Side-chain replacements in a nanobody directed at a hemerythrin-like protein

The target was a hemerythrin-like domain-containing protein from Rhodospirillales.

Target sequence: MNILWLPSFETGIADIDDDHRELVESVQEIEKNLAAGDIKKCSDLFHQFIEQAAHHFEKEEAFLDSIDFPRLQFHSAVHMRLLEMGKEALKIIETNLDQEAAKKCLEEMIYFLLEDVIKADAEFKSYAQKKGIF

Starting nanobody, numbered sequentially along the chain: EVQLQASGGGFVQPGGSLRLSCAASGAISNIEYQGWFRQAPGKEREFVSAIQDRRRVMHYYADSVKGRFTISRDNSKNTVYLQMNSLRAEDTATYYCAWVVKTSGGDFEDYWGQGTQVTVSS

The predicted pose of the binder on its target:
Amino acid sequence: MNILWLPSFETGIADIDDDHRELVESVQEIEKNLAAGDIKKCSDLFHQFIEQAAHHFEKEEAFLDSIDFPRLQFHSAVHMRLLEMGKEALKIIETNLDQEAAKKCLEEMIYFLLEDVIKADAEFKSYAQKKGIF
Amino acid sequence: EVQLQASGGGFVQPGGSLRLSCAASGAISNIEYQGWFRQAPGKEREFVSAIQDRRRVMHYYADSVKGRFTISRDNSKNTVYLQMNSLRAEDTATYYCAWVVKTSGGDFEDYWGQGTQVTVSS
């Protein structure tokens, strides 16, 4: 099942929404290559995805800092744990270039996107609205 | 109204251990996460550890405590624990527990316990 960008995923913050769309596009490209059986390409793309996520988390944290978001330290800890999990999944792929390892890696990516997009959107939006930032 | 009670602090020598507890006075629904923070004199309050339900139970730790501290939970007692091992002088601080909940309106509320003092000194 392919992940699709939905309007409900939008935070209203253009820079963050652009990053989220790029992450979704990266997952879609990995799904395509998995279906084609190109496991090596999936591994390379997932490596790039982890780098994209790391840069996105830096931008998100800078934004949250700029609005004095009170739970920034918790969000940073979550981001670090998600990156650790992504690196662990990548290691599994790199040591076992098979279909099952690639599928597990993809499932971890979908988990990253859905958890990050949905949870971050709700809490950021609520706080920013209460502070009058939007 | 739910209140959090943090306990288990004390004086301990370097290398020692303590176990902190954070008990809620009643059941709390829609918990987003439960965590521990600390504040040493003259320093900003800093994150220590948190536990959160996602696809599975997630545990988070600040780099400074990773491998030495373990967060755990007993839902039957509405209590979260922080097992602190291999304590160092720099772990000396007032430790605060915080539970963050999602309200019916989609907002988030923080519940904070009163602090419990941890002093690590030879």

All structures and effects described here came from a computational model and, however plausible, have not been verified by measurement.

The first variant combined Arg54Ile in CDR2 with Phe108Tyr in CDR3, and it underperformed the starting design in silico by a wide margin. Arg54 had formed a salt bridge with target Glu115, whereas isoleucine only grazed the target's Glu115 and Asp116. Tyr108 kept the contact with target Glu123, and added packing on target Ala122 and a backbone hydrogen bond to target Lys130. These gains may have been outweighed by placing a hydrocarbon beside an acidic patch.

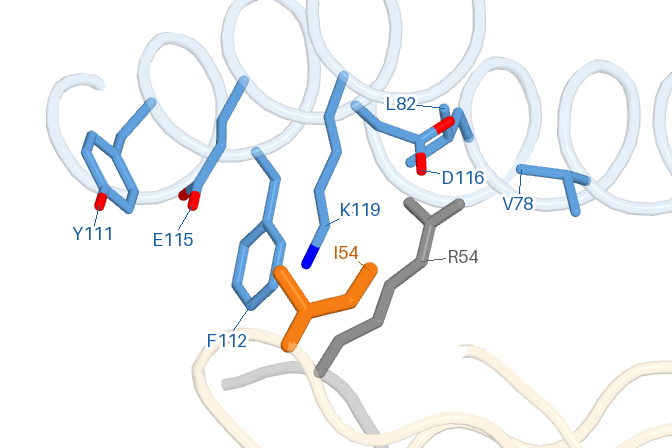
Arg54Ile near target Glu115 and Asp116, with the old side chain in gray, the new one in orange and target residues in blue. In every panel, a dashed line is a polar contact in that particular model; the text goes by what most predictions agree on, which may be fewer bonds.

Gln52Arg and Val57Ile, both in CDR2, were predicted to diminish binding sharply. Gln52 had lightly touched the target's Phe74 and Lys119, and Val57 had no consistent partner. The variant could not be placed reliably on the target, so its contacts were unknown, but an arginine near that lysine might have been repelled.

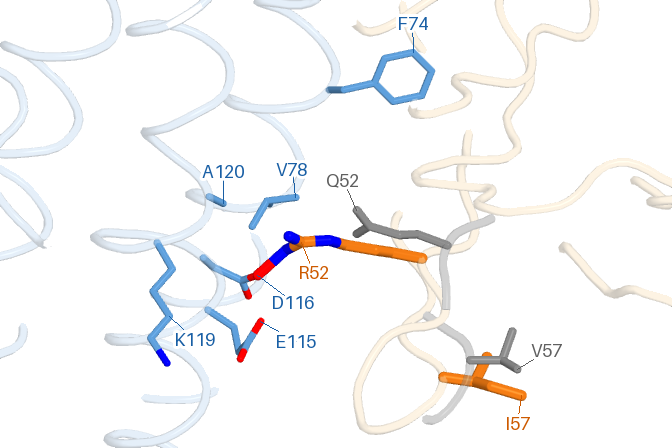
Gln52Arg and Val57Ile with target Phe74, Glu115, Asp116 and Lys119.

Pairing Tyr33Leu in CDR1 with Phe108Tyr gave a variant that underperformed in silico. Tyr33 had lain against the target's Arg71 and Phe74, while leucine reached only Phe74 and Tyr108 took up contact with Arg71. In the binder's framework, Phe37 gained contact with target Gln73 and Phe74, and Tyr60 lost Phe74. These exchanges did not clearly explain the decline.

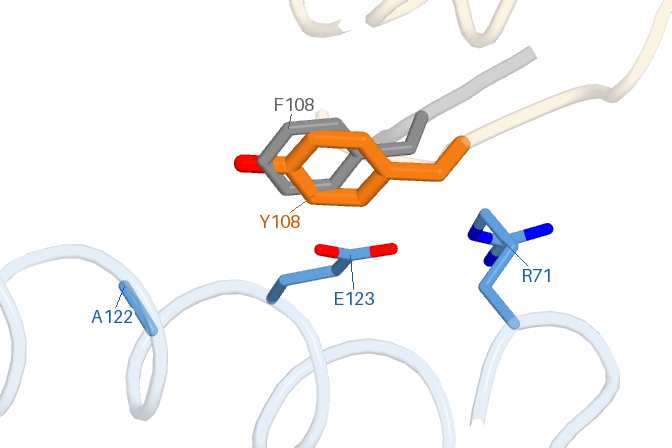
Phe108Tyr with target Arg71, Ala122 and Glu123.

A large drop in predicted binding followed the CDR2 replacements Gln52Tyr and Arg55Phe. Arg55 had rested against target Tyr111, and no dependable pose emerged for the variant. Tyrosine may have been too bulky at position 52, or phenylalanine poorly suited to the acidic residues around Tyr111.

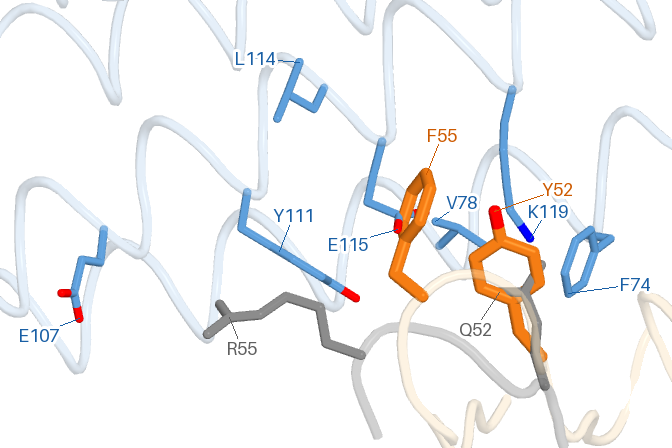
Arg55Phe and Gln52Tyr overlaid on the starting pose, with target Phe74, Tyr111 and Glu115.

With Glu32Gln and Tyr33Thr in CDR1, the nanobody underperformed in silico. Neutral glutamine gave up the salt bridge from Glu32 to target Lys119 and found no steady partner. Threonine kept target Phe74 but not Arg71, while binder Phe37 gained contact with target Gln73 and Phe74. Losing contacts at both edited positions, with nothing new from either, probably contributed.

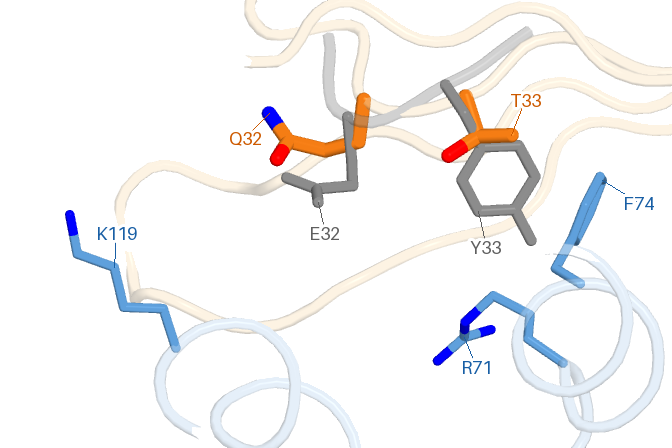
Tyr33Thr and Glu32Gln with target Arg71, Phe74 and Lys119.

Glu32Ile, together with Asp110Trp in CDR3, was predicted to diminish binding greatly. The original acids had formed salt bridges with the target's Lys119 and Arg71, respectively. Neither hydrophobic replacement could supply such a charge pair, which may be why the model found no convincing complex.

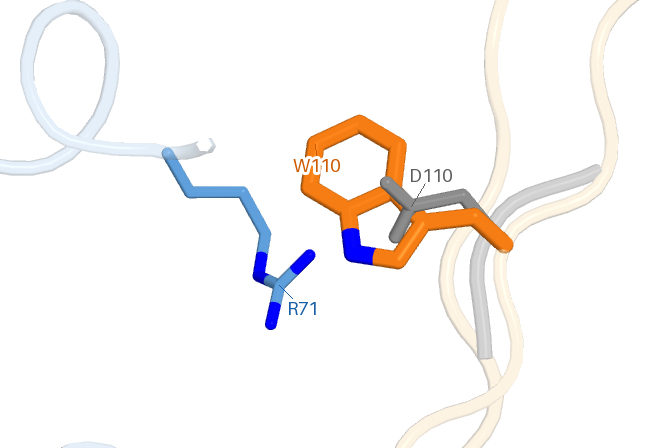
Asp110Trp overlaid on the starting pose, with target Arg71.

The variant bearing Tyr33Glu and Arg55Leu underperformed severely in silico. The original residues had packed on the target's Arg71 and Phe74 and on its Tyr111, respectively, and the new pose was too uncertain to interpret. A carboxylate against the Phe74 ring could have been costly, as could the loss of the positive charge at position 55.

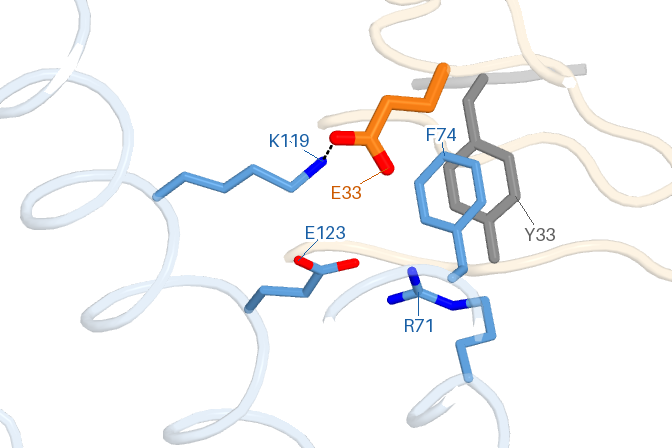
Tyr33Glu with target Arg71, Phe74, Lys119 and Glu123.

The CDR3 replacements Asp107Glu and Phe108Tyr left predicted binding essentially unchanged. The longer acid kept the salt bridge to target Lys130 but lost a hydrogen bond to target Ser126, and tyrosine packed on target Glu123 as phenylalanine had. Preserving the charge and the ring apparently preserved most of the interaction. The starting design remained the current lead.

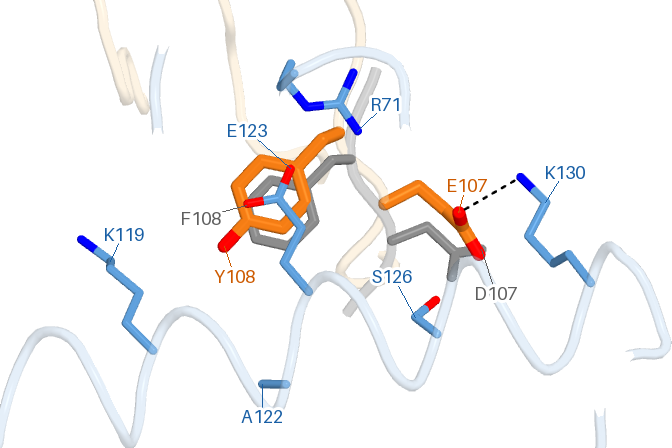
Phe108Tyr and Asp107Glu with target Glu123, Ser126 and Lys130.

Arg54Gly, combined with Gly106Ala in CDR3, was predicted to diminish binding. Glycine removed the salt bridge to target Glu115, while the new methyl group at position 106 touched target Ala122. Binder Tyr33 also lost target Arg71, and Tyr60 lost target Phe74. The small added contact seemed poor compensation for an entire arginine side chain.

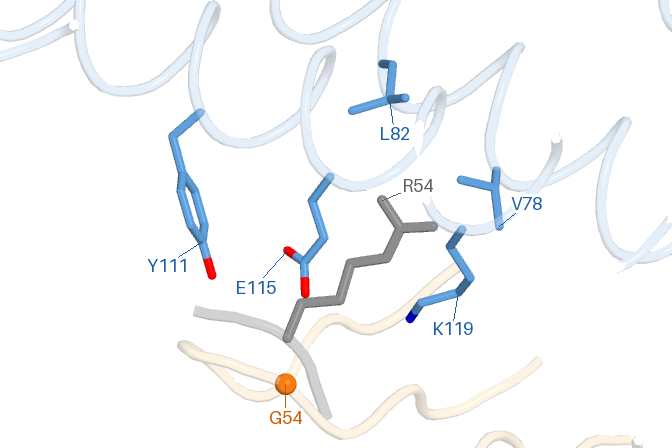
Arg54Gly with target Leu82, Tyr111 and Glu115.

Arg54His and Met58Leu in CDR2 underperformed heavily in silico. Arg54 had paired with target Glu115 and Met58 had packed on target Met85, but the variant had no trustworthy pose. Histidine is shorter than arginine and mostly uncharged, and leucine is less flexible than methionine, so either could have disturbed the fit.

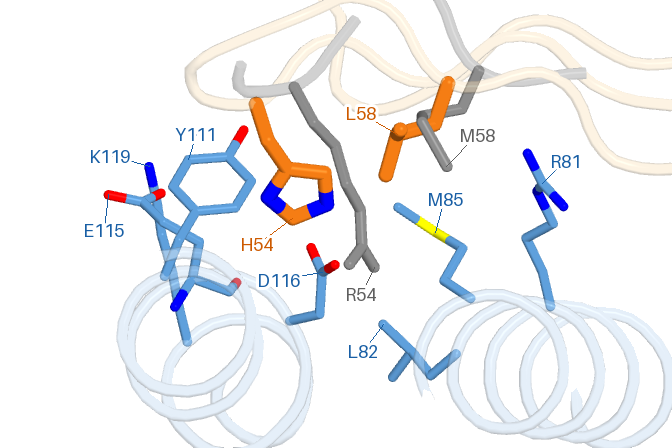
Arg54His and Met58Leu with target Arg81, Met85, Glu115 and Asp116.

Tyr33Ile with Phe108Lys was predicted to boost binding. Lysine still packed against target Glu123 and added a salt bridge that phenylalanine could not make. Isoleucine gave up target Arg71 but kept Phe74, which binder Phe37 and Val100 now also touched as Tyr60 lost it. Similar Phe37 contacts had appeared in the unsuccessful Leu33 and Thr33 variants, so the new charge pair was an attractive explanation, although neither replacement was tested alone. This variant became the current lead, and both replacements were carried forward.

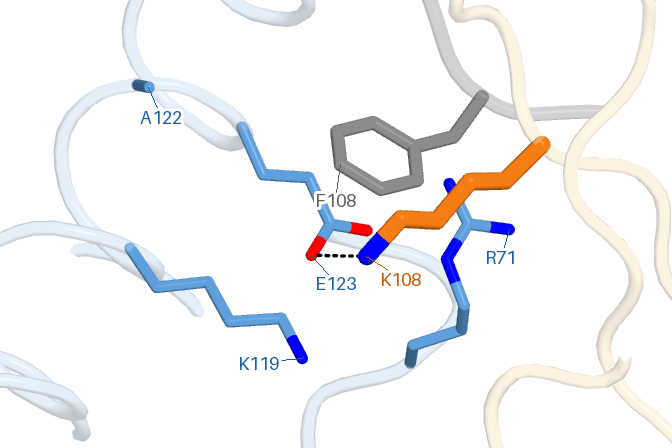
Phe108Lys with target Arg71, Lys119, Ala122 and Glu123.

Ile33Met and the CDR2 replacement Arg56Gly underperformed the current lead in silico. Methionine reached target Val78 as well as Phe74. Glycine lost the salt bridge that Arg56 made in the lead with target Glu108, although binder Arg55 took over that partner. Framework Phe47 lost its packing and backbone hydrogen bond with target Gln73, suggesting that the nanobody had shifted unfavorably.

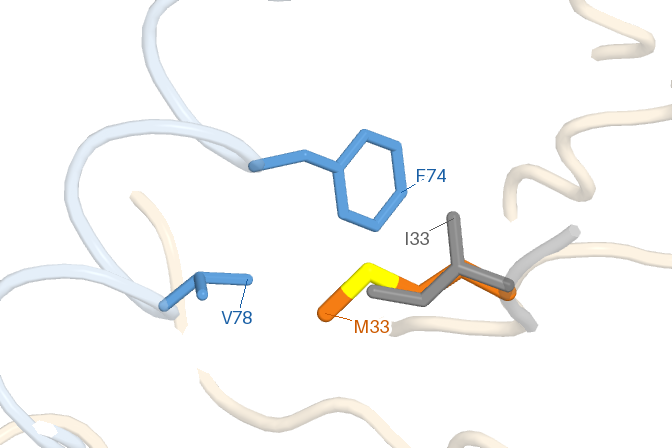
Ile33Met with target Phe74 and Val78.

Predicted binding fell steeply with Gln52Phe and Asp110Gln. In the current lead, Gln52 only brushed the target's Val78 and Lys119, while Asp110 packed against target Arg71 and paired with its charge. No reliable complex was obtained. Loss of that charge pair, crowding at position 52, or both may have been responsible.

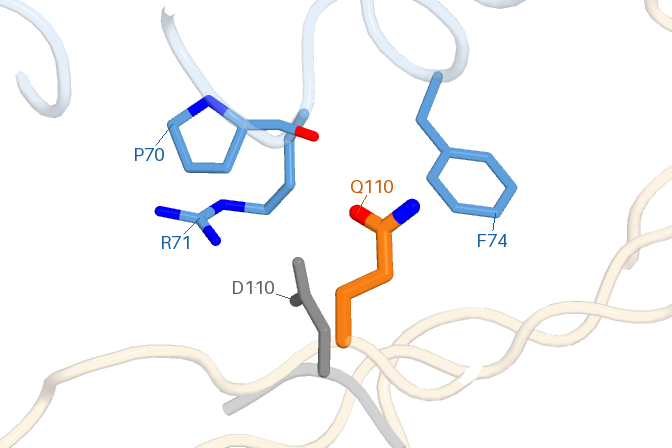
Asp110Gln with target Pro70, Arg71 and Phe74.

Gly35Tyr in CDR1, made alongside Asp107Glu, was predicted to diminish binding markedly. Gly35 had been in slight contact with target Phe74 and Asp107 had paired with target Lys130, but the variant's placement was uncertain. Because Glu107 had been tolerated earlier, suspicion fell on the tyrosine, which may have filled space needed by Phe74.

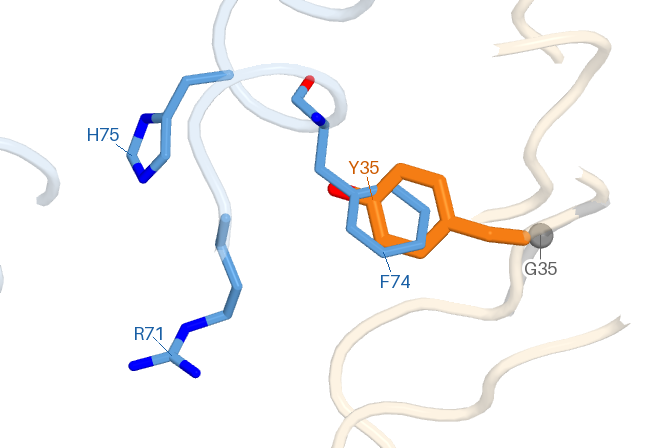
Gly35Tyr overlaid on the current lead's pose, with target Arg71, Phe74 and His75.

The combination of Glu32Trp and Asp107Glu outperformed the current lead in silico. Position 32 exchanged its salt bridge to target Lys119 for packing against the target's Phe74 and His75, and Glu107 kept the bridge to target Lys130. Binder Ala98 also reached Phe74. In CDR2, Arg54 lost target Phe112 and its bridge to Glu115 but gained Leu82, while Arg55 replaced Arg56 as the partner of target Glu108. The broad indole ring probably helped by enclosing Phe74 further, though its effect was not isolated. Both replacements were kept in what became the current lead.

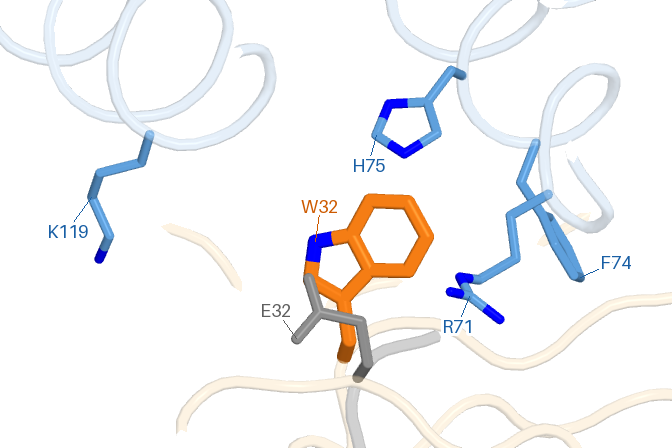
Glu32Trp with target Arg71, Phe74, His75 and Lys119.

Trp32Phe with Asp110Ile underperformed the current lead badly in silico. Trp32 had covered the target's Phe74 and His75, Asp110 had paired with target Arg71, and the model could not settle on a pose for the variant. The smaller ring may have mattered, but every variant lacking Asp110 had fared this way, each with a second replacement that prevented firm attribution.

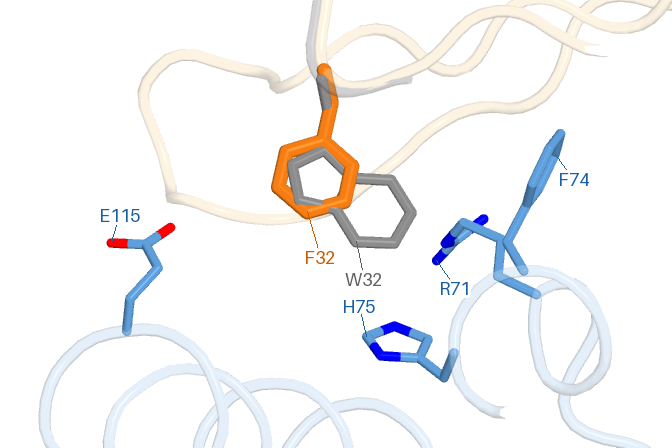
Trp32Phe overlaid on the current lead's pose, with target Arg71, Phe74, His75 and Glu115.

The best design overall therefore carried Glu32Trp, Tyr33Ile, Asp107Glu and Phe108Lys. It outperformed the starting nanobody in silico, and its interface was modelled with confidence.

Final sequence: EVQLQASGGGFVQPGGSLRLSCAASGAISNIWIQGWFRQAPGKEREFVSAIQDRRRVMHYYADSVKGRFTISRDNSKNTVYLQMNSLRAEDTATYYCAWVVKTSGGEKEDYWGQGTQVTVSS

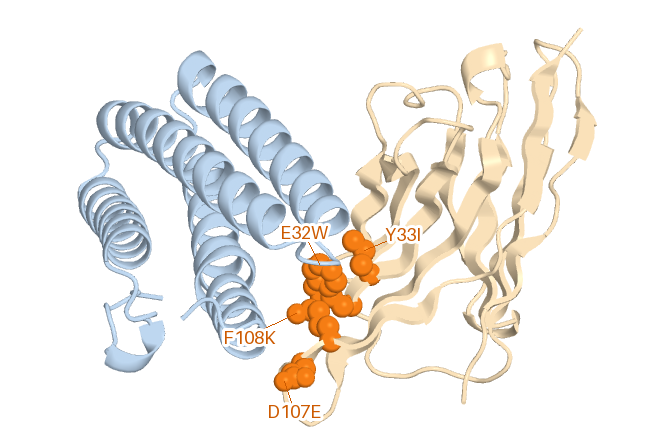
The final complex, with the target in pale blue, the binder in pale orange and side chains that differ from the start as orange spheres.

The predictions favored a nonpolar pocket around target Phe74, lined by binder Trp32, Ile33, Phe37, Phe47, Ala50, Ala98 and Val100. Beside it, binder Arg45 and Phe47 made backbone hydrogen bonds to target Gln73, Tyr60 lay on the target's Ala77, Val78 and Arg81, and Met58 met target Met85.

Around this core, the predictions favored complementary charges. Acids at binder positions 107 and 110 suited the target's Lys130 and Arg71, and lysines at 108 and 66 suited its Glu123 and Glu84. Arginines at 54 and 55 packed on target Tyr111 while pairing with its Asp116 and Glu108, respectively. The salt bridge to target Lys119 was dispensable when tryptophan occupied position 32.

Since all replacements were made in pairs, the cautions are inferences. The predictions argued against removing binder Asp110, Arg54 or Arg55, against larger side chains at positions 35 and 52, and against an acid at position 33 beside the target's Phe74.